The site on this target poses a mixed chemical problem: a binder has to cover aromatic and aliphatic side chains while accommodating the acids, amides and arginines between them. The surface is built from helical residues, a loop and a short stretch of strand. It belongs to a lumazine-binding protein from Oxalobacteraceae, and the sequence may represent a single domain.

Target sequence: MGSEKLAVKDRQEILHIIDNYFQGIWEGDVAVLQSCFHPDTELFGEVRGQPYRKHLADYLDGVAARKSPQAAGEECRMRIVSIDVSHTVAMAKVSVPILGFNYVDYLSLVKLDEGWRIVSKVLSDVPA

Starting nanobody (VHH): EVQLVESGGGLVQAGGSLRLSCVASGIDIDDTRMAWYRQPPGNERDWVATIGLLRINYADSVKGRFTVSRDNAKNTLYLQMNSLEPEDTATYYCWDSLHNIWGQGTLVTVSS

The two are predicted to dock like this:
Amino acid sequence: MGSEKLAVKDRQEILHIIDNYFQGIWEGDVAVLQSCFHPDTELFGEVRGQPYRKHLADYLDGVAARKSPQAAGEECRMRIVSIDVSHTVAMAKVSVPILGFNYVDYLSLVKLDEGWRIVSKVLSDVPA
Amino acid sequence: EVQLVESGGGLVQAGGSLRLSCVASGIDIDDTRMAWYRQPPGNERDWVATIGLLRINYADSVKGRFTVSRDNAKNTLYLQMNSLEPEDTATYYCWDSLHNIWGQGTLVTVSS
């Protein structure tokens, strides 16, 4: 009973973090995006055949410098593919089709004193 | 098994209003991001609105005229459509993003 309630609460908090993550991306809202992440978050992956690596601050600068998906008139079609929660750690796979890219992100999350936060983003631009 | 059933479509005069329903089973609608799409006759499916867990986003063409809402007690997603125009004529679909499941659609025809 008690651990079932905690699992539901944790899942809801993670869903809210990811919902804010999607909103921040779609609007280009850096403050909302930053609130989703641990400050030391690292981003790794591959985009259009090129290695991709950014510190969180560099990623957020990029978001601020580009035309947002909302301003470009794009659909808000981001979705959660799956969430796996184990105690105080989690992984979410999400689909982020924006600005001509078809991103798949693997987001690692940890439960901190202030709540759940994304600590790693592993991504690729996958063929549509 | 997740299923979505849209209803409430019909014929309405330009300037009129209509409320669509999407009844979900096999999932709680407050556990997923959901959306409304529409397919005008002979055209591709267009995004209308996404209802997230915290926020709702609308396509520019419907902003200010359409409102999405949830009724968790009935496990139902609504689309309130006001100030309807002939260009709003389409089959309207709801979408459950978590399972990538669509309903069968409900037809809205707006006459001049």
């Amino acid at each position: 009973m008690g651990s079932e309630k905690l699992a539901v609460k944790d899942r809801q908090e993670i869903l809210h973090i990811i919902d804010n993550y999607f909103q921040g991306i779609w609007e280009g809202d850096v403050a909302v995006l930053q609130s989703c992440f641990h400050p030391d978050t690292e981003l790794f992956g591959e985009v259009r055949g090129q290695p991709y690596r950014k510190h969180l601050a560099d990623y957020l600068d990029g978001v601020a410098a580009r035309k947002s998906p909302q301003a470009a008139g794009e659909e808000c079609r981001m979705r959660i593919v799956s969430i796996d929660v184990s105690h105080t750690v989690a992984m979410a796979k999400v689909s982020v089709p924006i600005l001509g890219f078809n991103y798949v992100d693997y987001l690692s999350l940890v439960k901190l004193d202030e709540g759940w936060r994304i600590v790693s983003k592993v991504l690729s631009d996958v063929p549509a | 098994e997740v299923q979505l059933v849209e209803s409430g479509g019909g014929l309405v005069q330009a300037g009129g209003s209509l409320r669509l329903s999407c009844v979900a089973s096999g999932i709680d609608i407050d556990d997923t991001r959901m959306a409304w799409y529409r397919q005008p006759p002979g055209n591709e499916r267009d995004w209308v609105a996404t209802i997230g867990l915290l926020r709702i986003n609308y396509a520019d063409s419907v902003k200010g005229r359409f409102t999405v809402s949830r009724d968790n007690a009935k496990n139902t997603l609504y689309l309130q459509m006001n100030s309807l125009e002939p260009e709003d004529t389409a089959t309207y679909y709801c979408w459950d993003s978590l399972h990538n499941i669509w309903g069968q659609g409900t037809l809205v025809t707006v006459s001049s």

All structures and binding outcomes here are predictions, and none comes from an experiment. Numbering runs sequentially along each chain and follows no antibody scheme. Each mutant is compared with the parent, the best design up to that point. Changes are always in the binder, and target residues are marked as such.

At the start, the binder's CDR1 and CDR2 lie against the helical surface, where Arg33 forms a salt bridge with target Asp19. Framework residues Tyr37 and Trp47 meet the target loop, and CDR3 meets the strand.

## Mutant 1

Leu98 to Val, in CDR3, ranks worse. Leu98 hydrogen-bonds through its backbone to target Arg79, whereas the mutant has no reliable predicted pose. Valine has the same backbone groups, so that bond does not explain the result, although a shorter, β-branched side chain may fit less well.

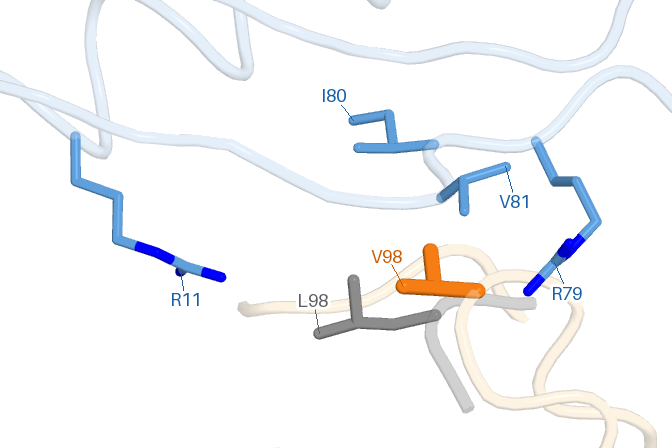
Leu98 to Val, overlaid on the parent's pose near target Arg11, Arg79 and Ile80, with the old side chain gray, the new one orange and target residues blue. In every panel, a dashed line is a polar contact in that particular model; the description keeps to bonds found in a majority of the models.

## Mutant 2

Asp31 to Phe, in CDR1, underperforms in silico. Asp31 hydrogen-bonds to target Gln12, which a phenyl ring cannot do. The mutant's placement is too uncertain to show whether the ring finds anything in exchange, and the starting design remains the parent.

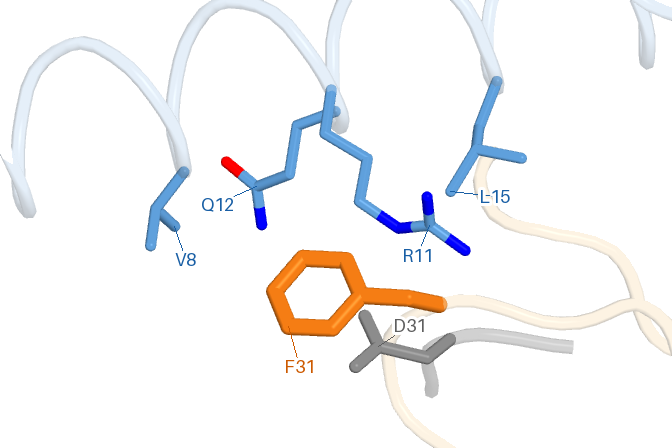
Asp31 to Phe, near target Val8, Arg11, Gln12 and Leu15.

## Mutant 3

Asp30 to Ser, Asp31 to Phe and Arg55 to Trp together come out far ahead in the prediction. Position 30 has no steady contact before or after. Phe31 trades the hydrogen bond for packing against target Gln12 and Leu15. In CDR2, Trp55 keeps the arginine's contacts with target Asn20 and Gln23, adds packing on target Asp19 and Val32, and bonds to that aspartate through its backbone.

Broader nonpolar contact plausibly helps, but no single change can be credited. Phe31 ranks worse alone, so either its value depends on its companions or they outweigh its cost. All three changes enter the new parent.

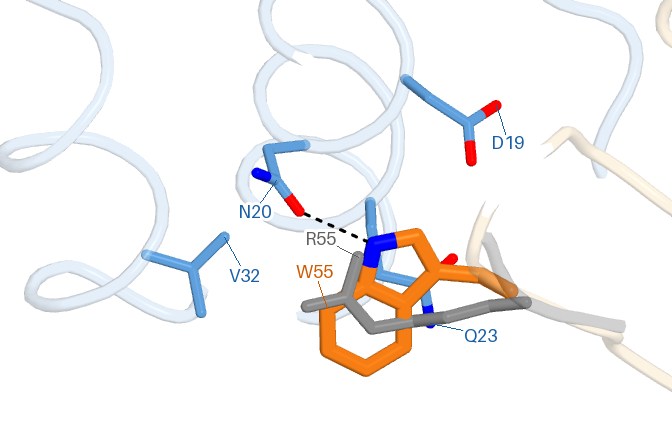
Arg55 to Trp, with target Asp19, Asn20, Gln23 and Val32.

## Mutant 4

With Thr50 to Phe, Gly52 to Arg, Leu54 to Thr and Trp55 to Ser, the design ranks far worse. No dependable pose emerges for this rebuilt CDR2. In the parent, Thr50 bonds to the backbone of target Cys76, Gly52 grazes target Asp19, and Leu54 rests on target His16. Crowding at 50 and 52 or loss of the ring at 55 could each be responsible.

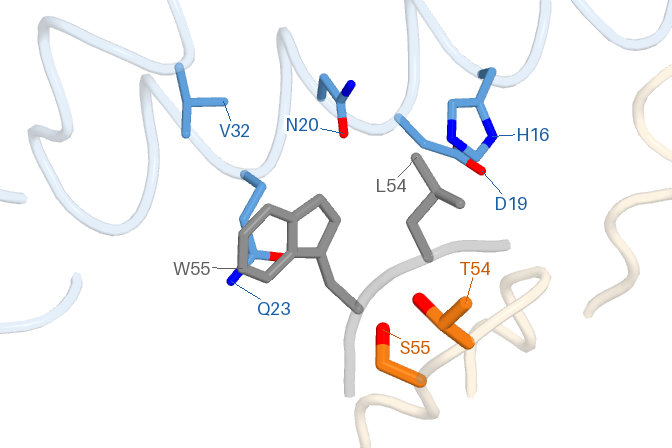
Trp55 to Ser and Leu54 to Thr, near target His16, Asp19, Asn20 and Gln23.

## Mutant 5

Arg33 to Gly, Gly52 to Arg, Leu53 to Asn and Leu54 to Tyr leave the mutant far behind in the prediction. Glycine cannot supply Arg33's salt bridge or its packing on target Phe22, and asparagine is a polar substitute for Leu53, which lies on target Leu15 and His16. With no trustworthy pose, these effects cannot be separated from the added bulk at 52 and 54.

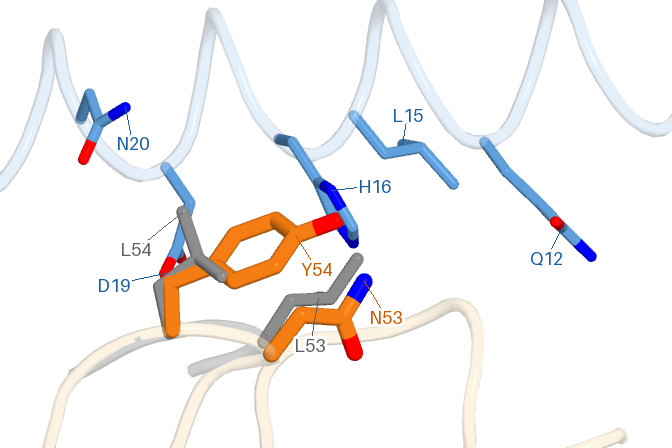
Leu54 to Tyr and Leu53 to Asn, overlaid on the parent's pose near target Leu15, His16 and Asp19.

## Mutant 6

The combination of Thr32 to His, Arg33 to Met, Ile56 to Thr and Asn57 to Ala outperforms the parent in silico. Positions 32 and 56 make no steady contact in either design. Met33 gives up the salt bridge and a bond to the target backbone, and packs against target Phe22 and Met78. Ala57 loses the hydrogen bond to target Gln23 but stays against target Trp26.

Elsewhere, Trp55 gains a hydrogen bond to target Asp19 and packing on target Phe22 and Trp26. Binder Tyr37 and Thr50 lose their hydrogen bonds to the target loop, and Leu53 leaves target Leu15. The set appears to exchange polar pairings for a more continuous hydrophobic cluster, and it is carried forward whole.

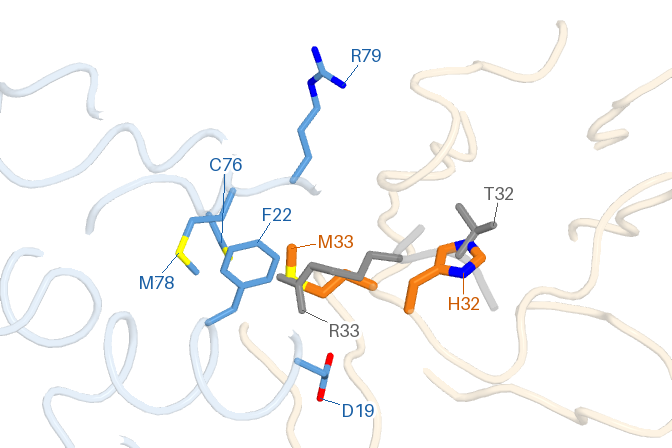
Arg33 to Met and Thr32 to His, with target Asp19, Phe22 and Met78.

## Mutant 7

Phe31 to Met, Met33 to Asn, Trp55 to Ser and Leu98 to Ile together rank far worse, and the complex cannot be modelled with confidence. All four parent residues pack against the target, including Leu98, which now lies on target Leu15 and Ile80. Small polar groups at 33 and 55 probably suit target Phe22 poorly, though neither is isolated here.

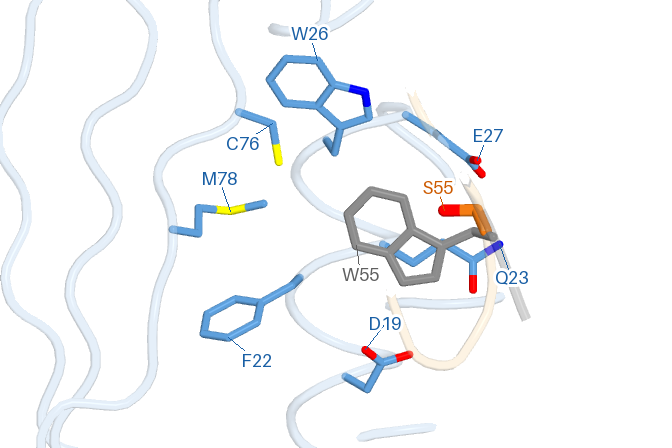
Trp55 to Ser, overlaid on the parent's pose near target Asp19, Phe22, Gln23 and Trp26.

## Mutant 8

Carrying Gly52 to Thr, Trp55 to Leu and Leu98 to Ala, this mutant underperforms by a wide margin in silico. Its pose is unresolved. Leucine is hydrophobic but lacks the indole's broad face and hydrogen-bond donor, while alanine has little reach toward target Leu15 and Ile80. Threonine may also crowd the space beside target Asp19.

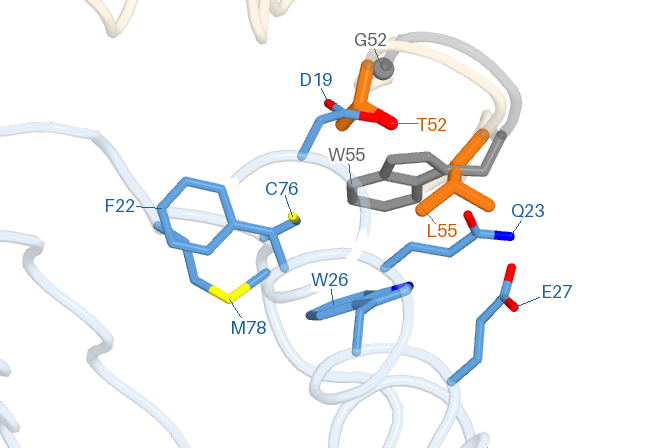
Trp55 to Leu and Gly52 to Thr, overlaid on the parent's pose near target Asp19, Phe22 and Trp26.

## Mutant 9

Ser97 to Met, in CDR3, comes out far behind in the prediction. Ser97 sits against target Arg79, and with methionine no convincing pose is found. This single change suggests that a long side chain is hard to accommodate beside the target strand.

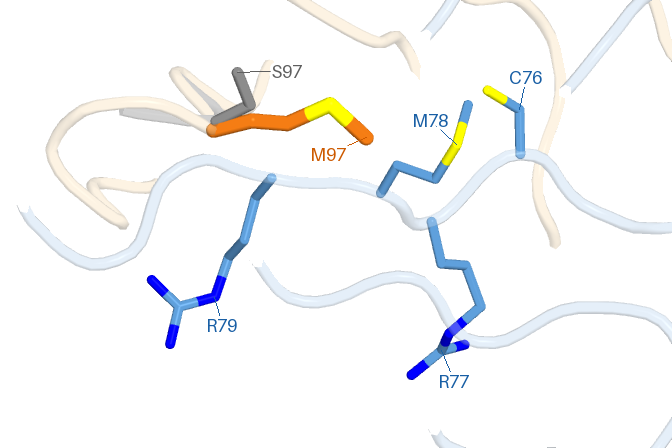
Ser97 to Met, overlaid on the parent's pose near target Arg77, Met78 and Arg79.

## Mutant 10

Thr50 to Trp ranks worse. Threonine touches target Cys76, and tryptophan extends that contact to target Phe22 and Met78. Binder Phe31 gains target His16 and Met33 gains target Ile18 and Asp19, while Leu98 loses target Leu15. The large ring may displace an arrangement that already fits, since the added contacts bring no predicted benefit. Thr50 stays.

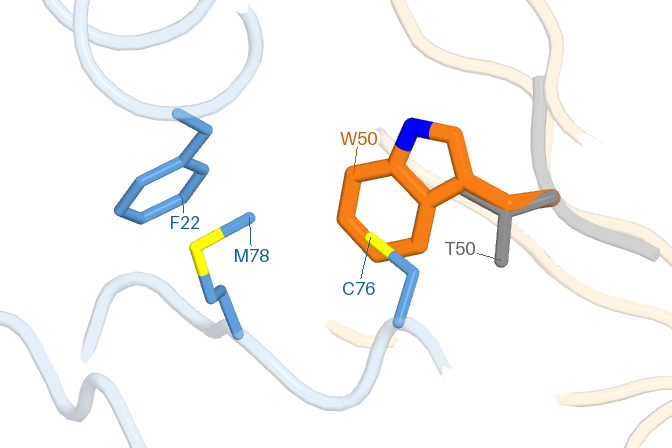
Thr50 to Trp, with target Phe22, Cys76 and Met78.

## Mutant 11

Leu54 to Asn comes out ahead in the prediction. By this stage Leu54 only brushes target Asp19 and Gln23, and asparagine is similarly peripheral, with glancing contacts that also include target His16 and Asn20. The contacts do not account for the gain, although this polar rim may be a poor place for a poorly buried leucine. Asn54 joins the parent.

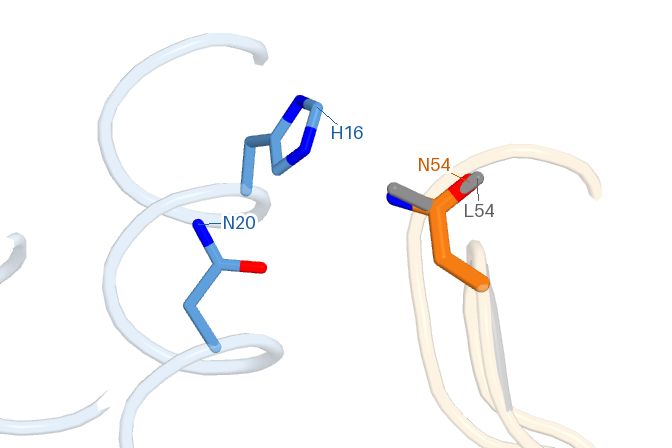
Leu54 to Asn, near target His16 and Asn20.

## Mutant 12

Leu53 to Val, Trp55 to Met and Ser97 to Asn jointly underperform in silico, and by a large margin. Val53 preserves the leucine's contacts with target His16 and Asp19. Met55 still lies on target Phe22, Gln23 and Trp26, but loses the hydrogen bond to target Asp19 and the contact with target Cys76. Binder Met33 also loses target Met78.

New hydrogen bonds do not compensate: Asn97 bonds to the backbone of target Met78 and Ile80, and Asn54 to target Asp19 and Asn20. Weakened packing around positions 33 and 55 is a plausible but unisolated cause.

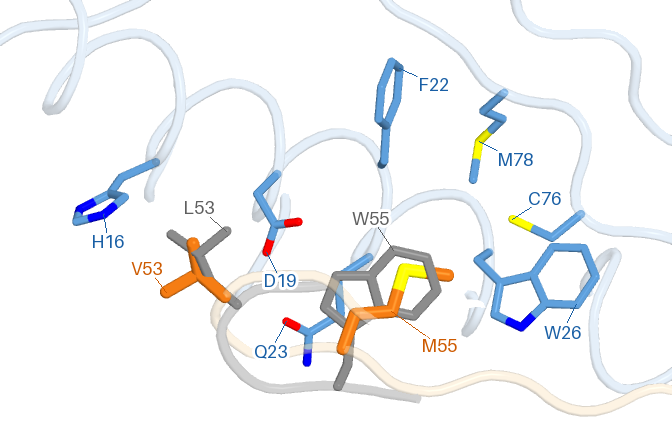
Trp55 to Met and Leu53 to Val, with target His16, Asp19, Phe22 and Trp26.

## Mutant 13

When Phe31 to Thr, Gly52 to His, Leu53 to His and Trp55 to Val are combined, the design ranks far worse and has no credible pose. The aromatics that cover target Leu15, Phe22 and Trp26 become small, branched residues, while two imidazoles arrive near target Asp19. Lost packing and crowding are both possible explanations.

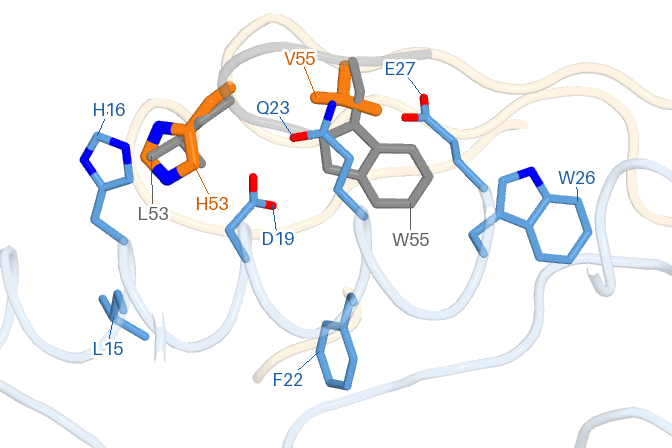
Trp55 to Val and Leu53 to His, overlaid on the parent's pose near target His16, Asp19, Phe22 and Trp26.

## Mutant 14

Asn54 to Gly ranks about level with the parent. Glycine remains in light contact with target Asp19 and Gln23, and binder Phe31 loses target Leu15. The tie suggests that the earlier gain at 54 owes more to removing leucine than to any specific bond from the amide. Asn54 is retained.

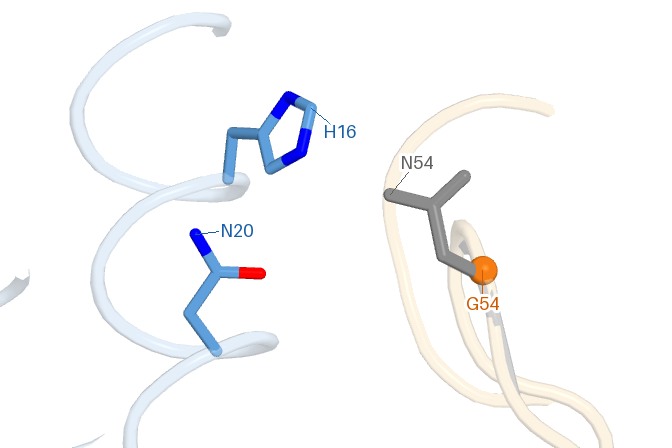
Asn54 to Gly, near target His16 and Asn20.

## Mutant 15

Met33 to Val falls far behind in the prediction. Valine still touches target Phe22 but no longer reaches target Met78, and binder Trp47 loses target Trp26. A like-charge approach between binder Asp46 and target Glu75 also disappears, without rescuing the design. Position 33 appears to need length as well as hydrophobic character.

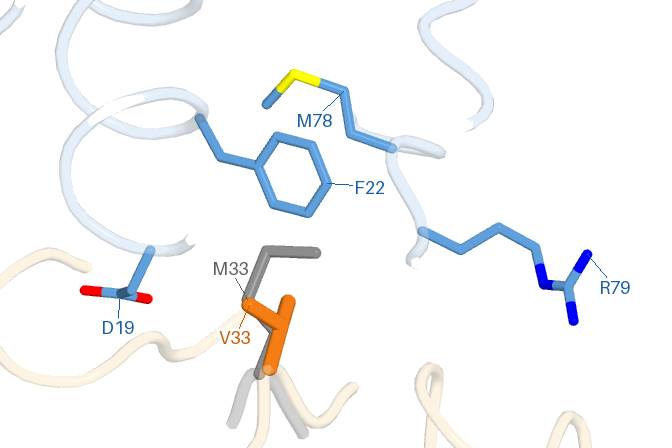
Met33 to Val, with target Asp19, Phe22 and Met78.

## Mutant 16

Leu98 to Thr underperforms in silico. Leucine packs against target Leu15 and Ile80, whereas threonine only skims these and target Arg11. As with valine earlier, a short, β-branched side chain seems a poor replacement, and Leu98 stays.

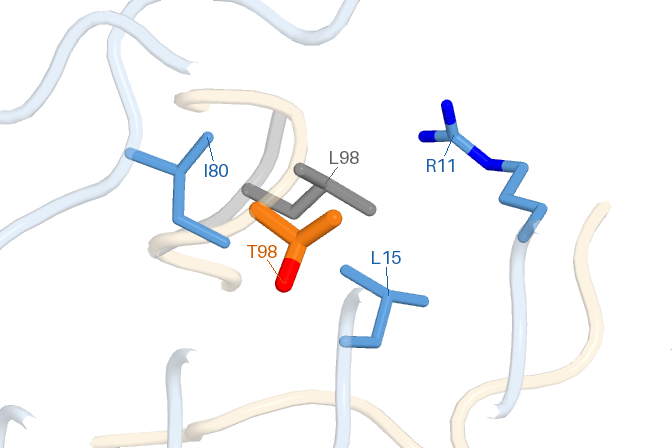
Leu98 to Thr, with target Arg11, Leu15 and Ile80.

## The final design

Mutant 11 is the best design overall, ranking far better than the start, with a confidently predicted interface. It carries Ser30, Phe31, His32, Met33, Asn54, Trp55, Thr56 and Ala57.

Final sequence: EVQLVESGGGLVQAGGSLRLSCVASGIDISFHMMAWYRQPPGNERDWVATIGLNWTAYADSVKGRFTVSRDNAKNTLYLQMNSLEPEDTATYYCWDSLHNIWGQGTLVTVSS

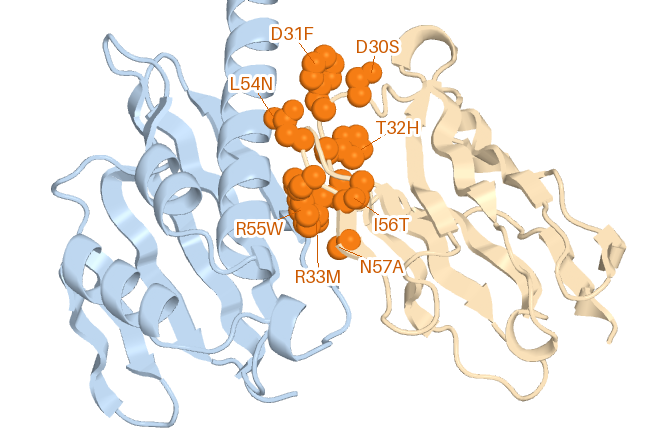
The whole final complex, with the target pale blue, the binder pale orange and side chains that differ from the start as orange spheres.

## What the target wants

The predictions favor a hydrophobic cluster over target Phe22, Trp26, Cys76 and Met78. Binder position 33 does best with a long, flexible side chain such as methionine. Position 55 appears to suit tryptophan, which combines broad packing with a hydrogen bond to target Asp19, although it is never changed alone. Binder Trp47, Thr50 and Ala57 complete this patch.

Beside it, the predictions favor leucine at 98 against target Leu15 and Ile80. Binder Leu53 covers target His16 and Asp19, and Trp95 lies on target Arg79. Phe31 packs on target Gln12 and Leu15, but appears in an improved design only with accompanying changes. Peripheral position 54 accepts asparagine or glycine about equally.

The predictions disfavor shortening 33 or 98 and adding bulk at 50 or 97. Every mutant that replaces Gly52 or Trp55 ranks far worse, always with other changes present. Extra contacts and hydrogen bonds are not enough by themselves, and the starting salt bridge is dispensable in a design whose nonpolar side chains fit the site.